# Nanobody substitutions against a Flavobacteriia carboxypeptidase regulatory-like domain

Target, a carboxypeptidase regulatory-like domain-containing protein from Flavobacteriia bacterium 40-80: MKSSNKYILFVLVFVVAFFTGCKPKKDTVAKIYVYNNTNKVIPECRVVLWGKASPDGKGQENVVIYETAYTNSAGEAVFYFSELYQKGMAGVAILNIEAKKGNYNGSGIIKVEEEITNEATVYIAP

Starting nanobody (VHH): QVQLQESGGGLVQAGGSLRLSCTTSGLTSDIPIVSWFRQAPGEEREFVGAIIWTVDLTDYADSVKGRFTISRDNAKNTFYLQMNSLKTEDTAVYYCAAGRSSLVRYPEEYDYWGQGTQVTVSS

Here is the predicted structure of the unmutated complex.
Amino acid sequence: MKSSNKYILFVLVFVVAFFTGCKPKKDTVAKIYVYNNTNKVIPECRVVLWGKASPDGKGQENVVIYETAYTNSAGEAVFYFSELYQKGMAGVAILNIEAKKGNYNGSGIIKVEEEITNEATVYIAP
Amino acid sequence: QVQLQESGGGLVQAGGSLRLSCTTSGLTSDIPIVSWFRQAPGEEREFVGAIIWTVDLTDYADSVKGRFTISRDNAKNTFYLQMNSLKTEDTAVYYCAAGRSSLVRYPEEYDYWGQGTQVTVSS
């Protein structure tokens, strides 16, 4: 049992050192809150984020974004950008927000930074 | 059902211009992306450019920036690829494609494809 304890401790130290030396990437998320002009949350609202991403280390405007999500019962539309950053989106992106439900619509902008939850609010009206 | 048909290909001398058309049917706003790809013999299909036609946003491969322009006829279901300052390297079969994924440069993200039109640029 003492020799297995030494191996267990050695393996644990090795595994911890390996993972602490290579931090896991956090998700890049955008949350869009949608309200009407009386500050009531709007569920089932179509939200589009679109624009061009900030350049990576070499190219200018090398990633085009057009992503769609619907707001949940709390009026939140959630967008996951981790795959786009893996395929060439890098750094900071300034994206347009379009929100629409029926004949109600609204617009805005959001700044998306890597590995954080980015937030913005949009108001819709006729 | 979405259908795409390319036209306008042909033979052109280097330095010349050519305009390709992509005539679409059944295209709706839930399929917001139309793109052009090209394929030379023995090569993989290469991204040329895309338009997100619902917001008129374009993206181009570095090899064609400043020479090629994608546009849309607002009154018709037709997209154009205007090709200027053509080079022999531009010789390929050109395809238009339609899809909904913002990964616009990746052919596997497109659901609908045309049959292709040949462009040949002679020296």

The site combined target strands carrying Trp50 to Lys52 and Val64 to Glu67, neighbouring loops, and helical residues Leu84 and Lys87. The nanobody's CDR1 and CDR2 lay against the strands, while CDR3 also reached the helical residues. Numbering is sequential along each chain, with no antibody scheme applied.

All structures and binding outcomes here were computed, and none was measured. Each variant was built from, and compared with, the current lead.

## The CDR3 loop and the edge of CDR2

Changing the binder's Leu103 to Met weakened predicted binding. Leucine had rested against the target's Glu83, Leu84 and Lys87. The methionine variant gave no reliable pose, so the contacts could not explain the loss. The starting design remained the lead.

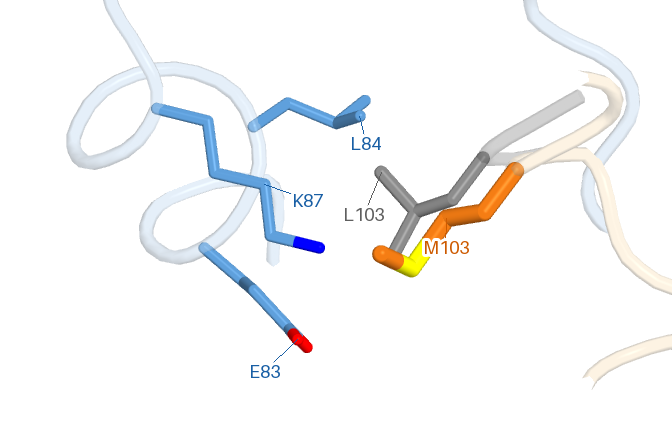
Leu103 to Met beside target Glu83, Leu84 and Lys87, with the old side chain gray, the new one orange and target residues blue. Dashes in these pictures mark polar contacts in a single prediction; a bond that most other predictions lack is treated as absent in the text.

Together, Thr54 to Ile and Tyr106 to Arg pushed predicted binding upward. In CDR2, isoleucine replaced a hydrogen bond to the target's Tyr66 with packing, a natural role for a hydrocarbon beside an aromatic ring. In CDR3, arginine kept tyrosine's hydrogen bond to the backbone of target Lys87 but not its packing there. Binder Arg105 also gained contact with target Glu61. Neither substitution could be credited alone, and both entered the lead.

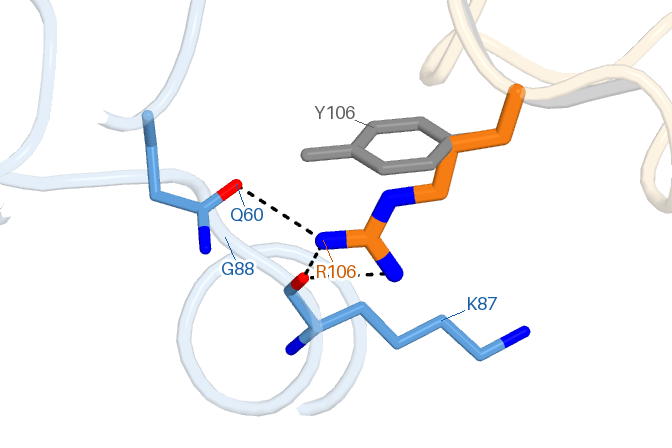
Tyr106 to Arg near target Gln60, Lys87 and Gly88, with the old binder laid onto the new pose.

Val104 to Thr with Glu108 to Asp appeared to leave modelled affinity lower. Valine had packed against target Val64, while Glu108 had no consistent partner. The variant could not be placed with confidence. A hydroxyl may have suited that nonpolar contact poorly, but the two effects were inseparable, and neither change was kept.

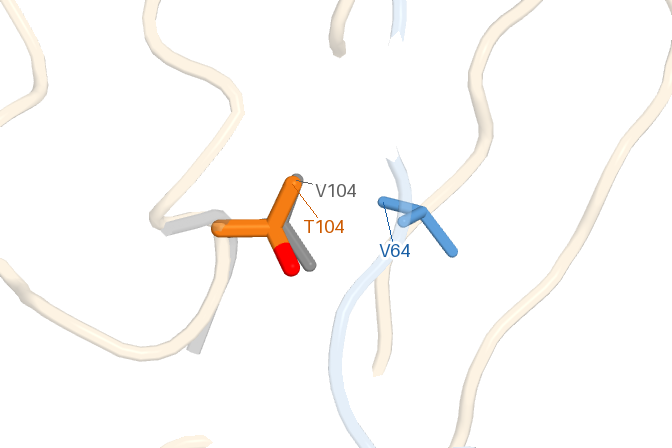
Val104 to Thr beside target Val64.

Leu103 to Met, now in the lead carrying Ile54 and Arg106, greatly improved predicted binding. Leucine had touched target Leu84 and Lys87, and methionine added Val63 and Gly88, plausibly through its longer, flexible chain. Binder Asp59 gained contact with target Lys52, although it and Leu57 left target Val64, and binder Ser102 lost its hydrogen bond to target Glu67. Met103 was carried forward. Its opposite result in the starting design suggested that its value depended on the surrounding residues.

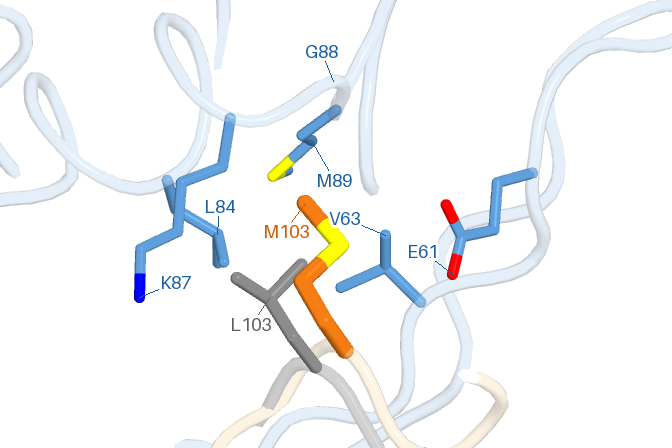
Leu103 to Met among target Glu61, Val63, Leu84, Lys87, Gly88 and Met89.

With Leu57 changed to Val, the binder was predicted to bind less readily. This CDR2 leucine had covered target Gly51 and Lys52, whereas valine touched Trp50 and Lys52. Binder Arg105 picked up contact with target Glu61. The shorter side chain may have covered the flat surface at the glycine less well, and Leu57 stayed.

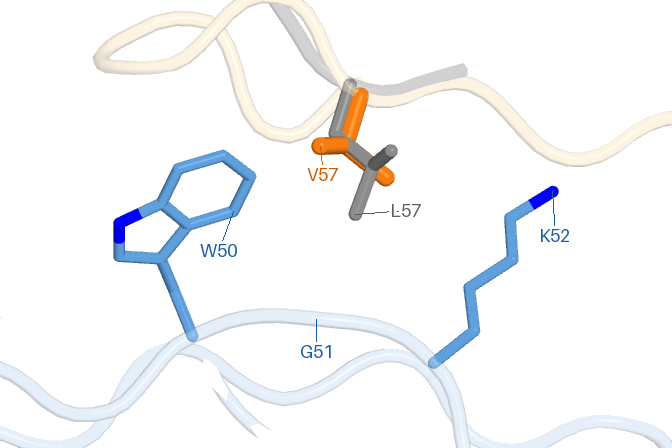
Leu57 to Val beside target Trp50, Gly51 and Lys52.

Met103 to Glu drove predicted binding sharply downward. Methionine had nestled among target Val63, Leu84, Lys87 and Gly88, and no dependable pose emerged with glutamate. Despite the nearby lysine, stripping water from a carboxylate in this largely nonpolar patch was probably costly. The lead kept Met103.

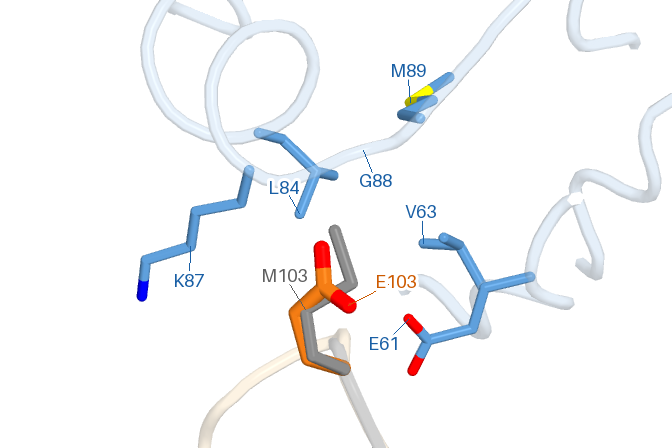
Met103 to Glu among target Glu61, Val63, Leu84, Lys87, Gly88 and Met89, with the variant laid onto the earlier design's pose.

Arg105 to Val left computed affinity higher. Arginine had packed against target Asn62, and valine touched both Glu61 and Asn62. Binder Phe47 and Asp59 also reached target Asn62, and binder Ile33 reached target Val64, while binder Arg106 lost packing on target Glu61. The gains across several binder segments suggested that the whole face had settled more snugly. Val105 joined the lead.

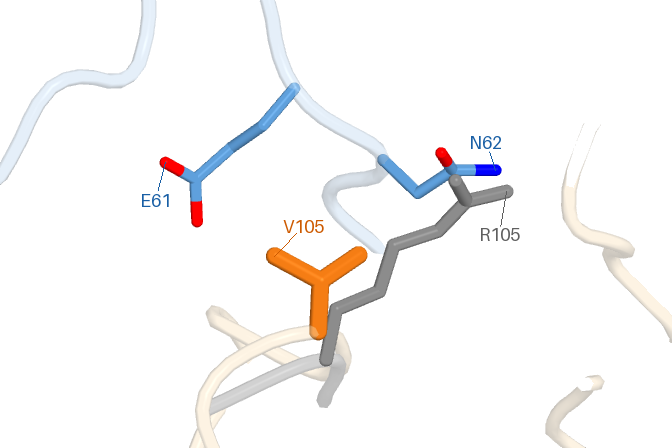
Arg105 to Val beside target Glu61 and Asn62.

## CDR3 against the Val64 strand

Ser102 to Val greatly weakened predicted binding. Serine had held the backbone of target Val64 through both its main chain and its hydroxyl, and had touched target Leu84. Valine kept the main-chain bond and the packing but had no hydroxyl to offer. Binder Ile33 also lost target Val64. The missing side-chain bond was a likely cause, and serine was retained.

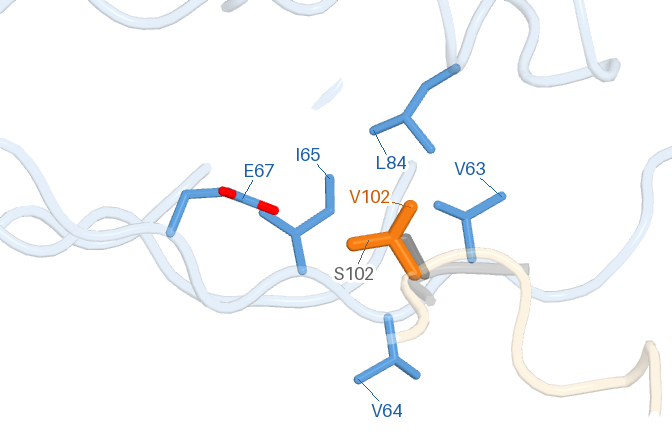
Ser102 to Val near target Val63, Val64, Ile65, Glu67 and Leu84.

Given Ser102 to Thr, the binder was predicted to bind far less readily. Threonine had a hydroxyl, yet kept only the main-chain bond to target Val64 and lost Leu84. Binder Ser101 gained hydrogen bonds to target Tyr66 and Glu67, and binder Val104 gained one to target Asn62, but binder Phe47, Tyr60 and Val105 all lost their contacts with Asn62. Threonine and valine both branch next to the backbone, so this spot probably needed a small, unbranched donor. Ser102 stayed.

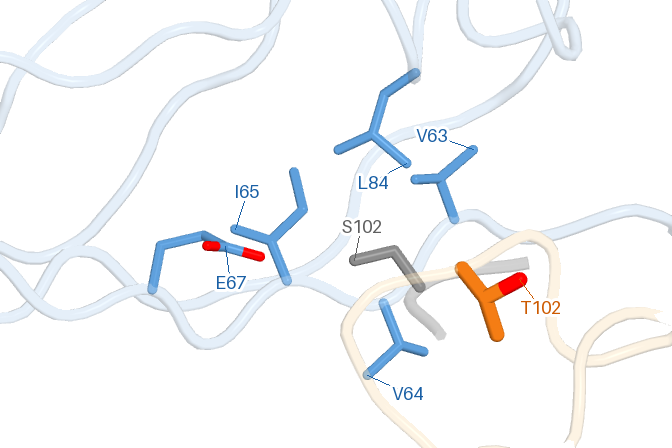
Ser102 to Thr near target Val63, Val64, Ile65, Glu67 and Leu84.

## The Tyr66 face and the Asn62 loop

Ile54 to Asp pushed predicted binding steeply downward. Aspartate still packed against target Tyr66 and added a hydrogen bond to it. Elsewhere, binder Phe47 and Tyr60 lost target Asn62, and binder Met103 traded target Glu61 for Met89. The new bond may not have repaid the cost of placing a charge against the ring. Ile54 was kept.

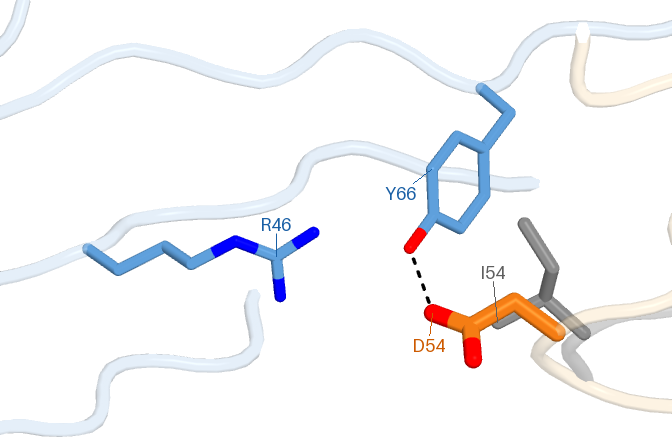
Ile54 to Asp near target Arg46 and Tyr66.

Val105 to Lys seemed to leave predicted affinity about where it was. Lysine preserved the packing on target Glu61 and Asn62 and added a hydrogen bond to the backbone of target Gln60. Binder Val104 also gained a main-chain bond to target Asn62. The position evidently tolerated a long, positive side chain, so charge alone was unlikely to explain valine's advantage over arginine. The lead was unchanged.

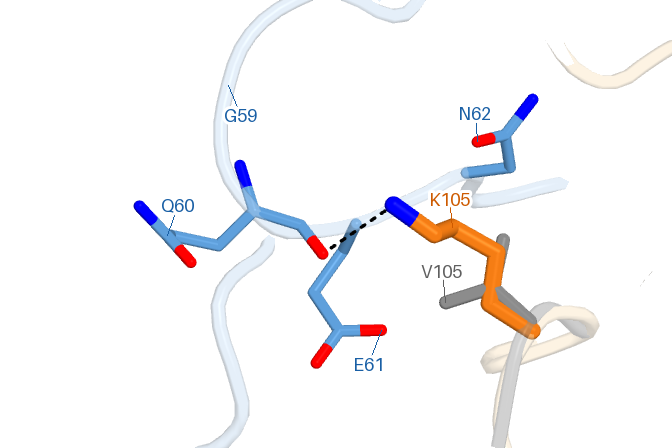
Val105 to Lys beside target Gly59, Gln60, Glu61 and Asn62.

Val55 to Glu with Val104 to Trp greatly weakened modelled binding. Val55 had packed against target Trp50 and Tyr66, and Val104 against target Asn62 and Val64. The variant had no trustworthy pose. Either a charge between aromatic rings or a bulky indole in valine's place could have been responsible, and both were discarded.

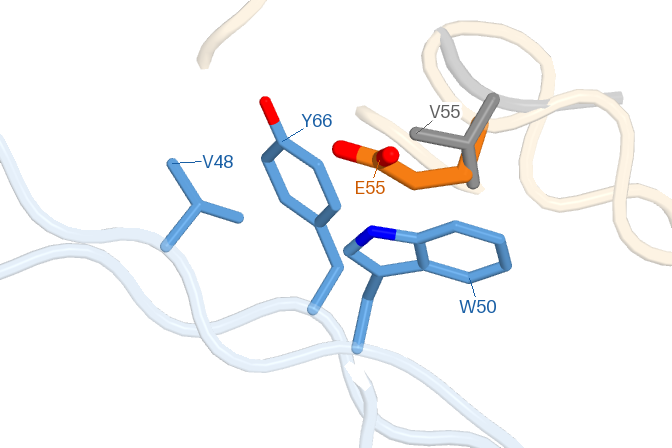
Val55 to Glu near target Val48, Trp50 and Tyr66, with the variant laid onto the earlier design's pose.

With Val55 changed to Ile, the binder was expected to bind much less readily. Isoleucine touched the same target residues, Trp50 and Tyr66, and the only contact lost was between binder Phe47 and target Asn62. An extra carbon may have strained a close fit, but the contacts did not explain so large a drop. Val55 stayed.

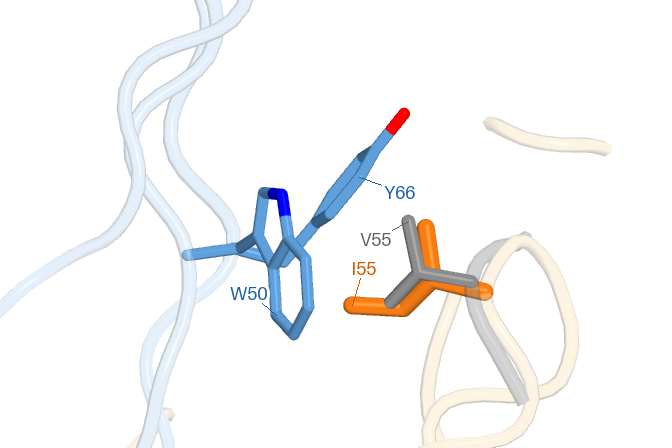
Val55 to Ile beside target Trp50 and Tyr66.

Val104 to Tyr sent predicted binding far downward. Valine had fitted against target Asn62 and Val64, and the tyrosine variant could not be positioned reliably. Because this substitution came alone, it pointed to limited room at position 104, consistent with the variant containing tryptophan. The lead kept valine.

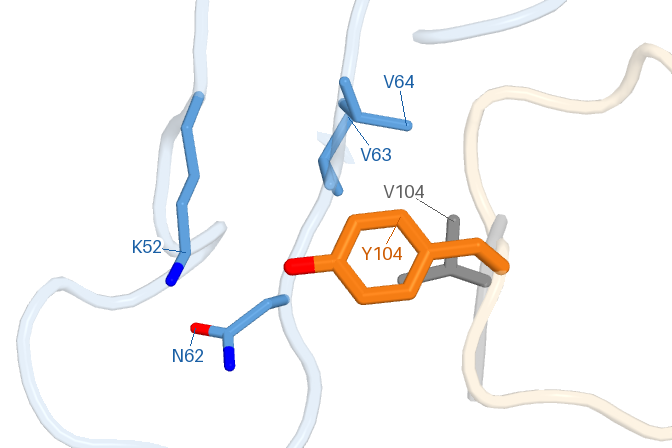
Val104 to Tyr near target Lys52, Asn62, Val63 and Val64.

## The Lys87 patch and the Val64–Tyr66 surface

Returning Met103 to Leu left computed affinity roughly unchanged. Leucine kept target Leu84 and Lys87 but gave up Glu61, Val63 and Gly88, and binder Glu109 lost a salt bridge to target Lys87. The contacts did not explain why this cost so little. Methionine's advantage again appeared to depend on context, here a lead carrying Val105. Met103 remained.

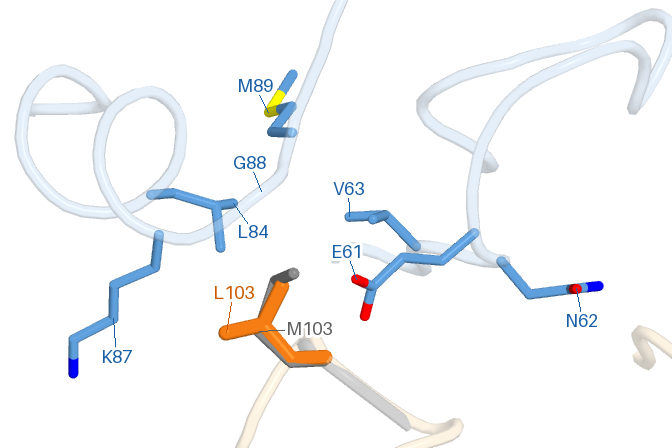
Met103 to Leu among target Glu61, Asn62, Val63, Leu84, Lys87, Gly88 and Met89.

Ile52 to Thr with Arg106 to Glu greatly weakened predicted binding. Ile52 had bridged target Val64 and Tyr66. Arg106 had formed a salt bridge with target Glu61 and a hydrogen bond to the backbone of target Lys87. No convincing pose remained. Threonine offered less nonpolar surface, and glutamate could have repelled Glu61, but their shares of the loss were unknown. Neither was kept.

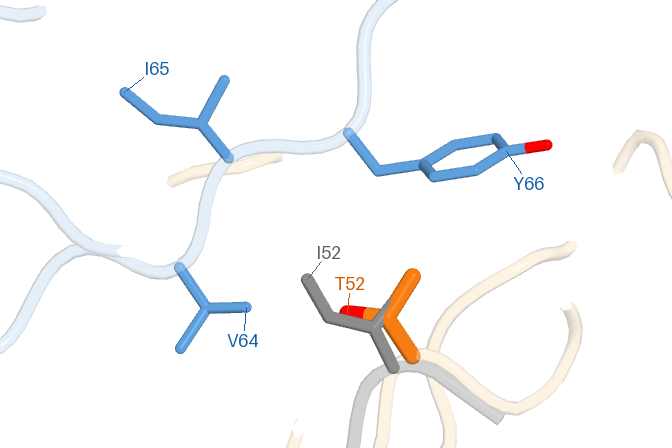
Ile52 to Thr beside target Val64, Ile65 and Tyr66.

## The whole interface

The best design carried Thr54 to Ile, Leu103 to Met, Arg105 to Val and Tyr106 to Arg. It was predicted to bind far better than the start, with a confidently modelled interface.

Final nanobody: QVQLQESGGGLVQAGGSLRLSCTTSGLTSDIPIVSWFRQAPGEEREFVGAIIWIVDLTDYADSVKGRFTISRDNAKNTFYLQMNSLKTEDTAVYYCAAGRSSMVVRPEEYDYWGQGTQVTVSS

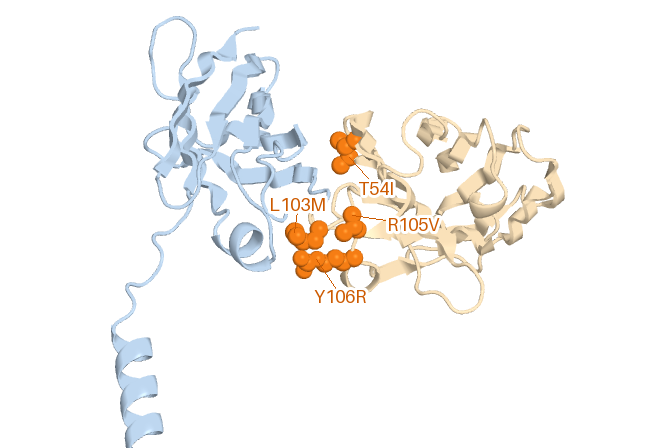
The final complex, with the target pale blue, the binder pale orange and the side chains that differ from the start as orange spheres.

Over the target's Trp50, Val64 and Tyr66, the predictions favored aliphatic binder residues of the right size: Ile52, Ile54, Val55 and Leu57. Along the backbone of target Val64, they favored the small hydrogen-bonding Ser102, with a compact Val104 nearby. At the target's Leu84 and Lys87, position 103 was best nonpolar, with the choice of methionine or leucine depending on context. Position 105 accepted valine or lysine. Arg106 complemented target Glu61 and the Lys87 backbone, though it was never tested alone. Contacts from the binder's framework residues Phe47 and Tyr60 to target Asn62 also appeared worth preserving.

The predictions disfavored acidic residues at binder positions 54 and 103, branching at 102, an aromatic ring at 104, a longer side chain at 55 and a shorter one at 57. Overall, they favored a close fit over simply adding hydrogen bonds.